User: The target is the NIF system FeS cluster assembly NifU C-terminal domain-containing protein from Candidatus Azambacteria.

Target sequence: MTKDSKAKIRKVLNAIRPALALHAGDVELVDFEKKSGVVTLRLKGGCMACPFSPMTGKEIEKILKREAAEVKKVKIIN

Starting nanobody, numbered sequentially: DVQLVESGGGSVQAGGSLRLSCAASGRTANIAVHAWFRQAPGKEREFVVAIILALGSPSYADSVKGRFTISVDNAKDTVYLQMNSLKPEDTAVYYCAAVRTDEDTGELTPYWGLGTQVTVSS

Computed backbone of the complex, before any changes:
């Protein structure tokens, strides 16, 4: 179900959040489009200004795809 | 209430190897992330590697990928950084970092060590 997919995505993001705290950053799930498999995320705090964050958008996408097979792409917005 | 102490730094010739240790003490039961950062003279501190313990998926900076390996010994509350194929550009003070999660509030608190010097001669 779509509800289960969002719950799984949030669980993975919660596991990632501590790594973002090293740069006073955070991440928020904005949307998941089940038909396309696109997850939309907002990066907050230090992550917006630091290109060397350990959890770049590409790394977050790799982790999400591995942990939630329904995820096909991650889109980062401000 | 978490203290991190780095050791294992020193001088080595280019191409050599070093193994850094980070001993954690205090309230270590709820550490969610271990990481290493480094700072070269006159430069800003830069990310080296982090591991999210719940996922077991380390993330490395591109400049060290394939040469550095993070590992965790839970029994000793100690984190290691194996550094192989060292280059003069790796010369820096290396800092251990950890993030603790409060079980009741979910609050995330970062902790930093004092650093250990690594010098790589050409």
């Amino acid at each position: 179900m779509t509800k289960d997919s969002k719950a799984k995505i949030r669980k993975v993001l919660n596991a990632i959040r501590p790594a973002l705290a090293l740069h006073a950053g955070d991440v928020e799930l904005v949307d998941f489009e089940k038909k396309s498999g696109v997850v939309t995320l907002r990066l907050k705090g230090g992550c917006m200004a630091c290109p060397f964050s350990p959890m770049t958008g590409k790394e977050i996408e790799k982790i999400l795809k591995r942990e939630a097979a329904e995820v096909k792409k991650v889109k980062i917005i401000n | 209430d978490v203290q991190l102490v780095e050791s294992g730094g020193g001088s080595v010739q280019a191409g050599g190897s070093l193994r850094l240790s980070c001993a954690a003490s205090g309230r270590t039961a709820n550490i969610a992330v271990h990481a290493w950062f480094r700072q070269a003279p006159g430069k800003e501190r830069e990310f080296v590697v982090a591991i999210i313990l719940a996922l077991g998926s380390p993330s490395y900076a591109d400049s060290v990928k394939g040469r550095f390996t993070i590992s965790v010994d839970n029994a000793k509350d100690t984190v290691y950084l194996q550094m192989n194929s060292l280059k003069p550009e790796d010369t820096a003070v290396y800092y251990c970092a950890a993030v603790r999660t409060d079980e009741d509030t979910g609050e995330l608190t970062p902790y930093w060590g004092l650093g250990t010097q690594v010098t790589v001669s050409s």

Reply: All structures and effects on binding described here come from a predictive model, not from laboratory measurements.

User: What does Leu55→Asp do in the nanobody's CDR2?

Reply: This mutant is predicted to bind far more weakly than the starting design. Leu55 rests against the target's Ala15, and with aspartate the model finds no reliable binding arrangement. A short, charged side chain probably makes a poor cover for that nonpolar helix surface.

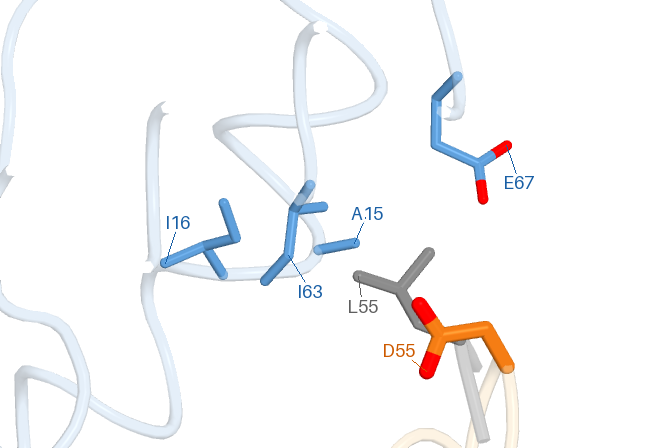
Leu55→Asp, overlaid on the earlier pose near target Ala15, Ile16, Ile63 and Glu67, with the old side chain gray, the new one orange and target residues blue. Only one of the repeated predictions is pictured each time, with dashes for its possible hydrogen bonds; the text counts only contacts that most of the models share.

User: What about Pro58→Lys/Val99→Leu?

Reply: The pair is far inferior by the score, so the starting design remains the running best. Pro58 in CDR2 has no consistent target contact, while Val99 in CDR3 sits against the target's Pro18 and Leu22. The mutant cannot be placed with confidence. Leucine may crowd that spot, or losing proline may loosen CDR2, but the two effects cannot be separated.

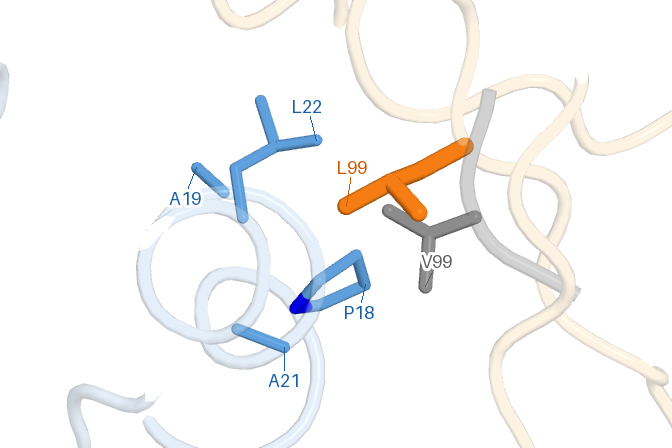
Val99→Leu beside target Pro18, Ala19, Ala21 and Leu22.

User: And Val33→Gly in CDR1?

Reply: It is expected to be a much weaker binder, again without a dependable pose. Val33 lies against the target's Pro18 and Ala19. Glycine removes the side chain and frees the backbone, which suggests that this small hydrophobic contact helps seat the nanobody.

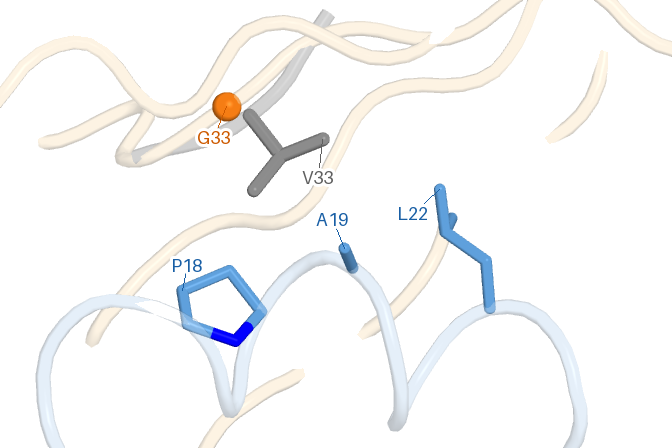
Val33→Gly near target Pro18, Ala19 and Leu22.

User: How does Gly56→Asp/Leu108→Asn fare?

Reply: It is predicted to bind more tightly and becomes the running best. Position 56 in CDR2 makes no lasting contact before or after. In CDR3, Leu108 touches the target's Pro18 and Ala21, whereas asparagine keeps only Pro18. Elsewhere, the nanobody's framework Phe47 picks up the target's Phe52. These contacts do not clearly explain the gain, and neither edit can take the credit alone.

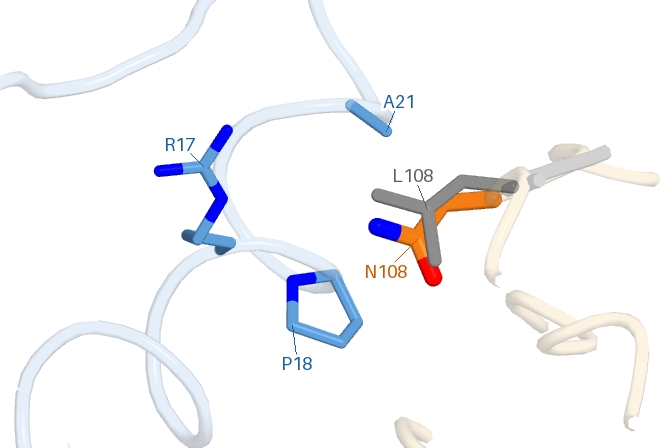
Leu108→Asn beside target Arg17, Pro18 and Ala21.

User: What happens with Ser57→Tyr in CDR2?

Reply: The mutant is expected to be a stronger binder, and Tyr57 is carried forward. Serine hydrogen-bonds to the target's Arg66. Tyrosine instead hydrogen-bonds to the target's Glu59 and lies against Glu59, Ile63 and Arg66. Its ring can cover isoleucine and the carbon stems of charged side chains while its hydroxyl reaches a polar partner, a combination that likely suits this mixed surface.

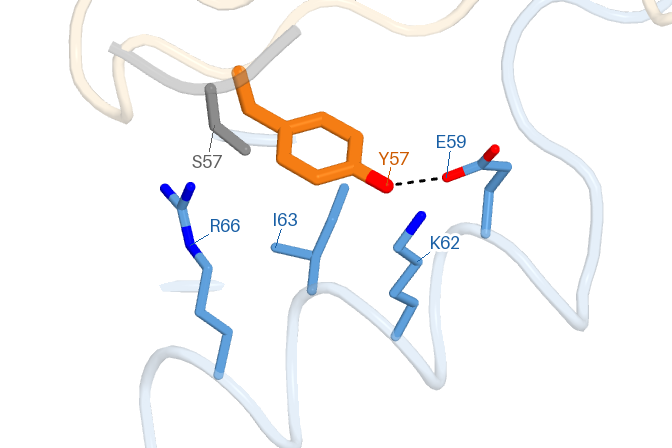
Ser57→Tyr among target Glu59, Lys62, Ile63 and Arg66.

User: What comes of Ala35→Thr/Asn108→Val?

Reply: Binding is predicted to be weaker than for the running best. Position 35 in CDR1 only grazes the target's Leu22 with either side chain. Valine at 108 trades the target's Pro18 for Ala21, and the nanobody's Asp56 gains a backbone hydrogen bond to target Arg66. Leaving Pro18 may be costly, though threonine could also be responsible.

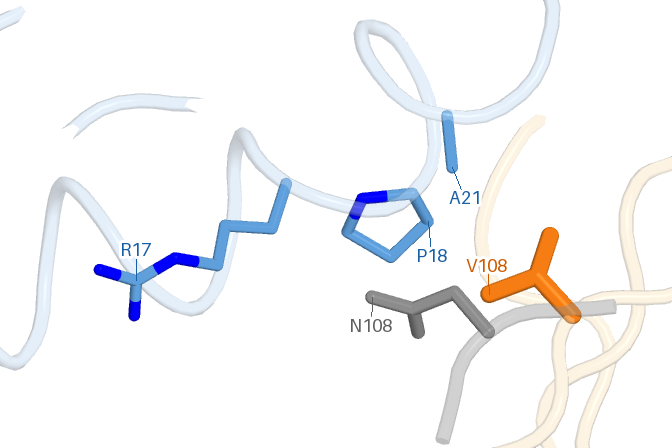
Asn108→Val near target Arg17, Pro18 and Ala21.

User: And Tyr57→His/Asn108→Ile?

Reply: By the score this mutant is inferior, and both edits are dropped. Histidine hydrogen-bonds to the target's Glu59 and Arg66 and lies against Lys62, Ile63 and Arg66, but lacks tyrosine's packing against Glu59. Ile108 keeps the target's Pro18, which the nanobody's Thr101 now also touches. The contacts offer no clear cause, and an extra hydrogen bond evidently does not guarantee a better prediction.

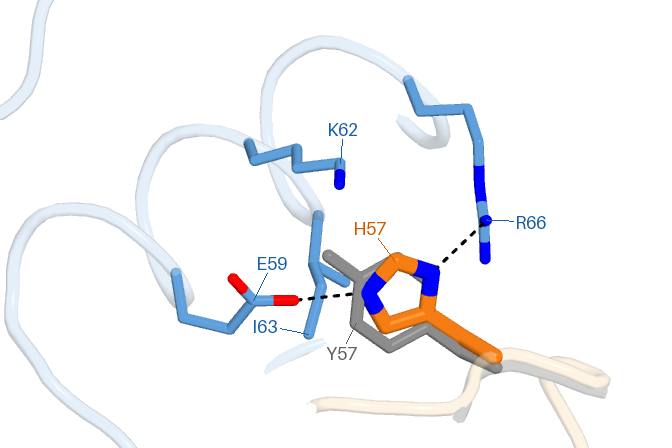
Tyr57→His among target Glu59, Lys62, Ile63 and Arg66.

User: What does Ala97→Ser do in CDR3?

Reply: It is predicted to bind about as tightly, so the running best stands. Both small side chains just brush the target's Leu22, and the hydroxyl finds no partner on the target. The nanobody's Phe47 loses target Phe52, which suggests that this contact matters little.

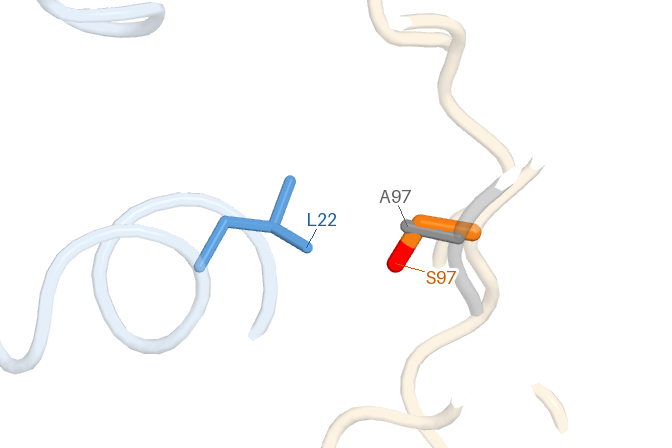
Ala97→Ser next to target Leu22.

User: How about Asp104→Tyr, also in CDR3?

Reply: The mutant is about level by the score and is not kept. Neither aspartate nor tyrosine makes a steady contact here, so the added ring seems to have nothing on the target to rest against.

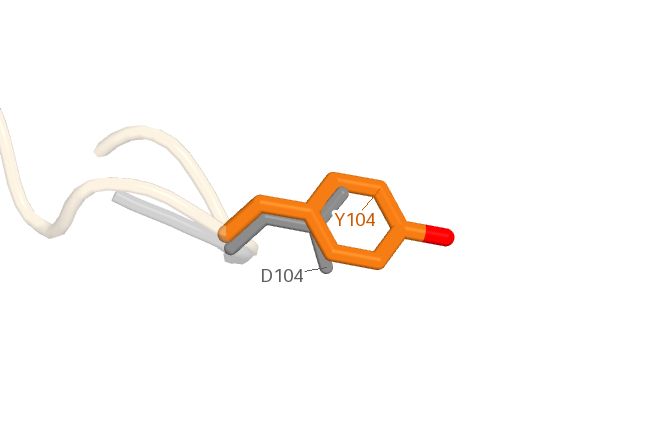
Asp104→Tyr, with no target residue close enough to be drawn.

User: What is the effect of Ile52→Pro/Asp56→Tyr in CDR2?

Reply: A far weaker binder is expected. Ile52 touches the target's Ala15, Ile16 and Met55. Proline keeps the latter two, while the nanobody's Ala54 takes over Ala15. Tyr56 loses aspartate's faint contact with target Arg66.

The nanobody also loses the Leu55 backbone hydrogen bond to Arg66, the Tyr57 hydrogen bond to target Glu59, and Phe47's contact with target Phe52. Such scattered losses suggest a shifted loop, plausibly from proline's restricted backbone, although Tyr56 may contribute.

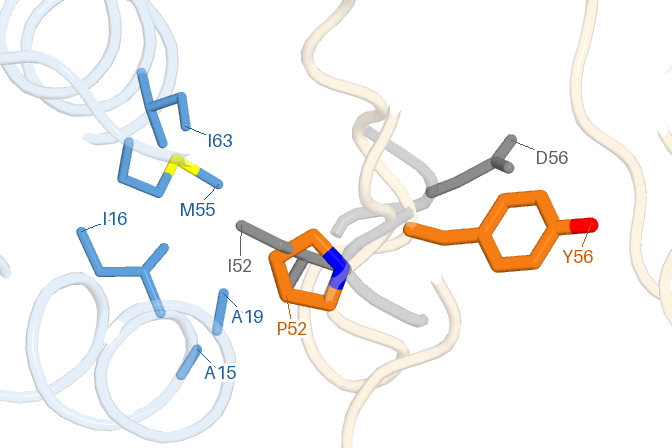
Ile52→Pro/Asp56→Tyr, shown with target Ala15, Ile16, Ala19, Met55 and Ile63.

User: And Ala32→Lys/Tyr57→Arg?

Reply: This mutant is predicted to bind more weakly than the running best. In CDR1, Lys32 touches the target's Pro18 just as alanine does. Arg57 gives up tyrosine's contacts with target Glu59 and Ile63 and puts a positive charge beside target Arg66. The nanobody's Leu55 loses its backbone hydrogen bond, while its Pro110 gains contact with target Leu22. Repulsion and lost packing at 57 are plausible causes, though lysine's share is unknown.

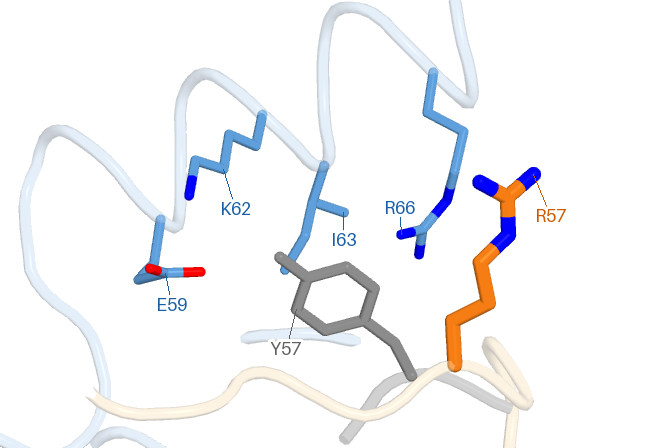
Tyr57→Arg near target Glu59, Lys62, Ile63 and Arg66.

User: What about Asn108→Phe/Pro110→Ile in CDR3?

Reply: It is superior by the score, and both edits enter the running best. Asn108 reaches only the target's Pro18, whereas phenylalanine spreads across Arg17, Pro18 and Ala21. Pro110 skims the target's Ala21 and Leu22, and isoleucine settles against Leu22.

Broader hydrophobic coverage of this helix probably explains the gain, though neither edit is isolated. It comes despite the nanobody's Phe37 losing target His23 and its Phe47 losing target Phe52.

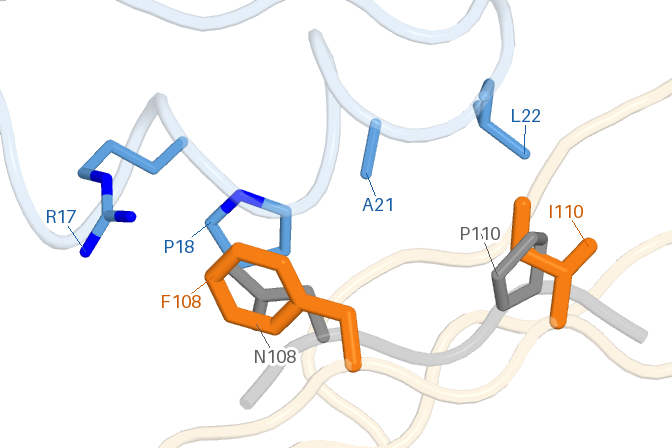
Asn108→Phe/Pro110→Ile along target Arg17, Pro18, Ala21 and Leu22.

User: How does Leu55→Ile compare?

Reply: Predicted binding is essentially unchanged, and leucine stays. In the running best, Leu55 touches the target's Ala15 and Glu67 and forms a backbone hydrogen bond to Arg66. Isoleucine loses Ala15 but keeps the rest. That particular contact therefore seems dispensable when the side chain remains similarly bulky and nonpolar.

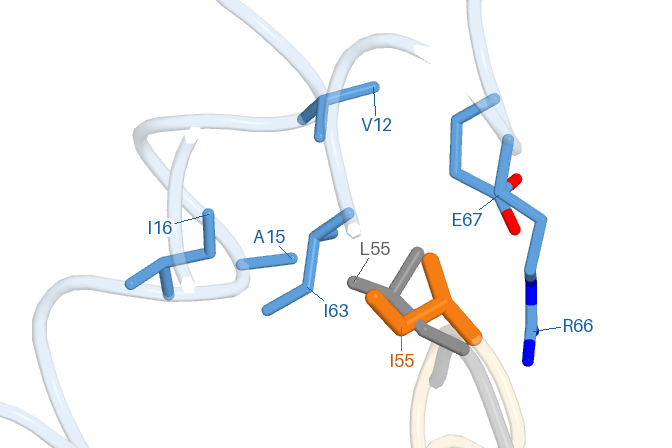
Leu55→Ile near target Ala15, Ile16, Ile63, Arg66 and Glu67.

User: And Leu55→Pro?

Reply: This one is expected to be a much weaker binder. Proline keeps the target's Glu67 but loses Ala15 and the backbone hydrogen bond to Arg66. The nanobody's Asp56 forms such a bond instead, while Tyr57 stops packing against target Glu59. Since isoleucine loses Ala15 without penalty, the likelier problem is proline's ring bending CDR2 out of its preferred shape.

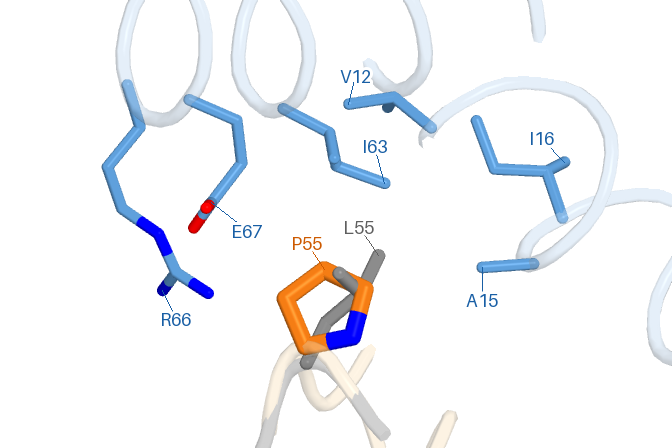
Leu55→Pro near target Ala15, Ile16, Ile63, Arg66 and Glu67.

User: What does Ala97→Lys/Phe108→Val do?

Reply: Weaker binding is predicted, leaving the running best as it is. Lysine makes fuller contact with the target's Leu22 than alanine, but brings a charge toward a nonpolar residue. Val108 keeps only the target's Ala21, surrendering Arg17 and Pro18, though the nanobody's Thr101 moves onto Pro18. In CDR2, Ile52 loses target Ala15 and Tyr57 loses its packing against target Glu59. Either the charge or the reduced coverage could account for the decline.

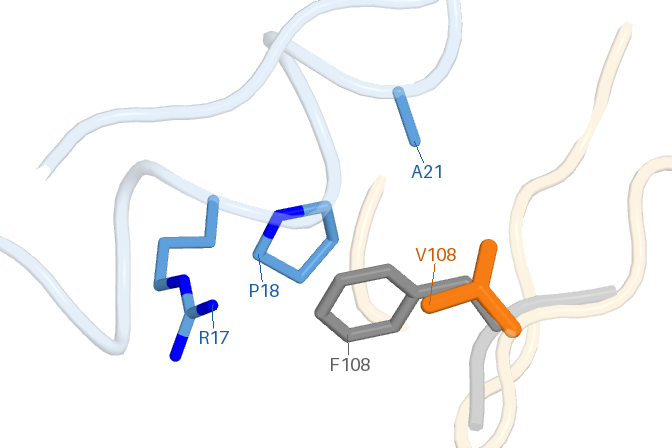
Phe108→Val beside target Arg17, Pro18 and Ala21.

User: What happens with Ala35→Gln/Ser59→Arg?

Reply: The mutant is far inferior by the score and is set aside. In CDR2, Ser59 touches and hydrogen-bonds to the target's Glu59. Arginine forms a salt bridge with that glutamate, hydrogen-bonds to the backbone of target Pro54, and packs against both. Gln35 presses on the target's Leu22, which alanine only grazes, and the nanobody's Phe37 shifts from Leu22 to His23.

Arginine's contacts look favorable and do not explain the drop. Polar glutamine may be displacing a hydrophobic contact, but the pair leaves that unproven.

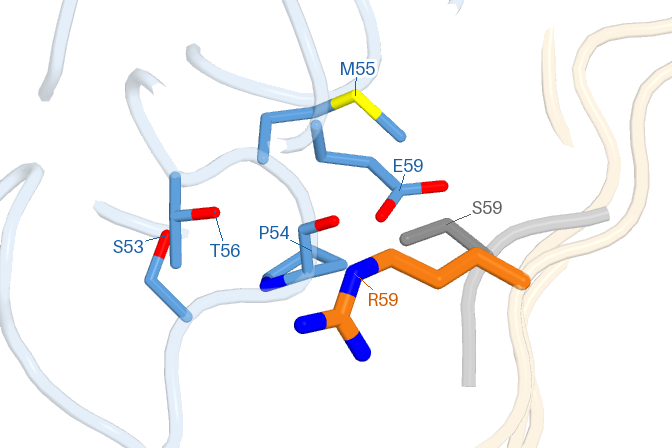
Ser59→Arg near target Ser53, Pro54, Met55, Thr56 and Glu59.

User: Which design is best overall?

Reply: The design carrying Gly56→Asp/Ser57→Tyr/Leu108→Phe/Pro110→Ile is predicted to bind far more tightly than the start, and its interface is modelled with confidence.

Final sequence: DVQLVESGGGSVQAGGSLRLSCAASGRTANIAVHAWFRQAPGKEREFVVAIILALDYPSYADSVKGRFTISVDNAKDTVYLQMNSLKPEDTAVYYCAAVRTDEDTGEFTIYWGLGTQVTVSS

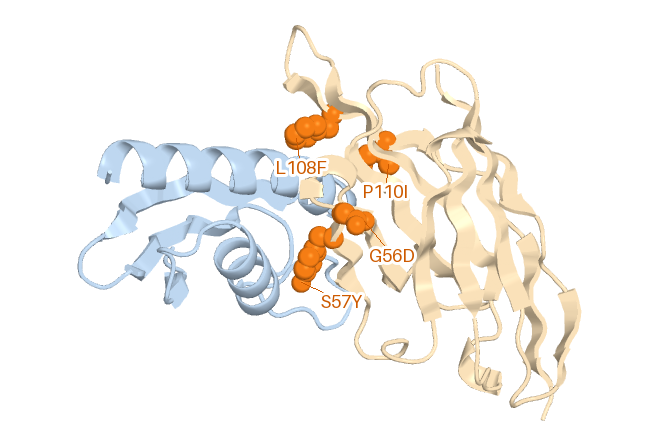
The whole final complex, with the target pale blue, the nanobody pale orange and the side chains that differ from the start as orange spheres.

User: What does this target want from a binder?

Reply: The predictions favor nonpolar coverage of the target's helical stretch from Ala15 to Leu22. The nanobody's Ile52 covers Ala15, Ile16 and Ala19, while Ala32, Val33 and Val99 gather around Pro18. A broad ring at 108 spans Arg17, Pro18 and Ala21, and Phe37, Val99 and Ile110 meet Leu22.

Along the target's Glu59 to Glu67, they favor packing combined with hydrogen bonds. That means tyrosine at nanobody position 57, the clearest gain from a single edit, and leucine or isoleucine at 55, with its backbone bonded to Arg66. Ser59 supplies another hydrogen bond to the target's Glu59.

They disfavor glycine at nanobody position 33 and aspartate or proline at 55. With less certainty, because the edits come in pairs, they also argue against proline at 52, valine or isoleucine at 108, a positive charge beside the target's Arg66, and long polar side chains pressed against its Leu22.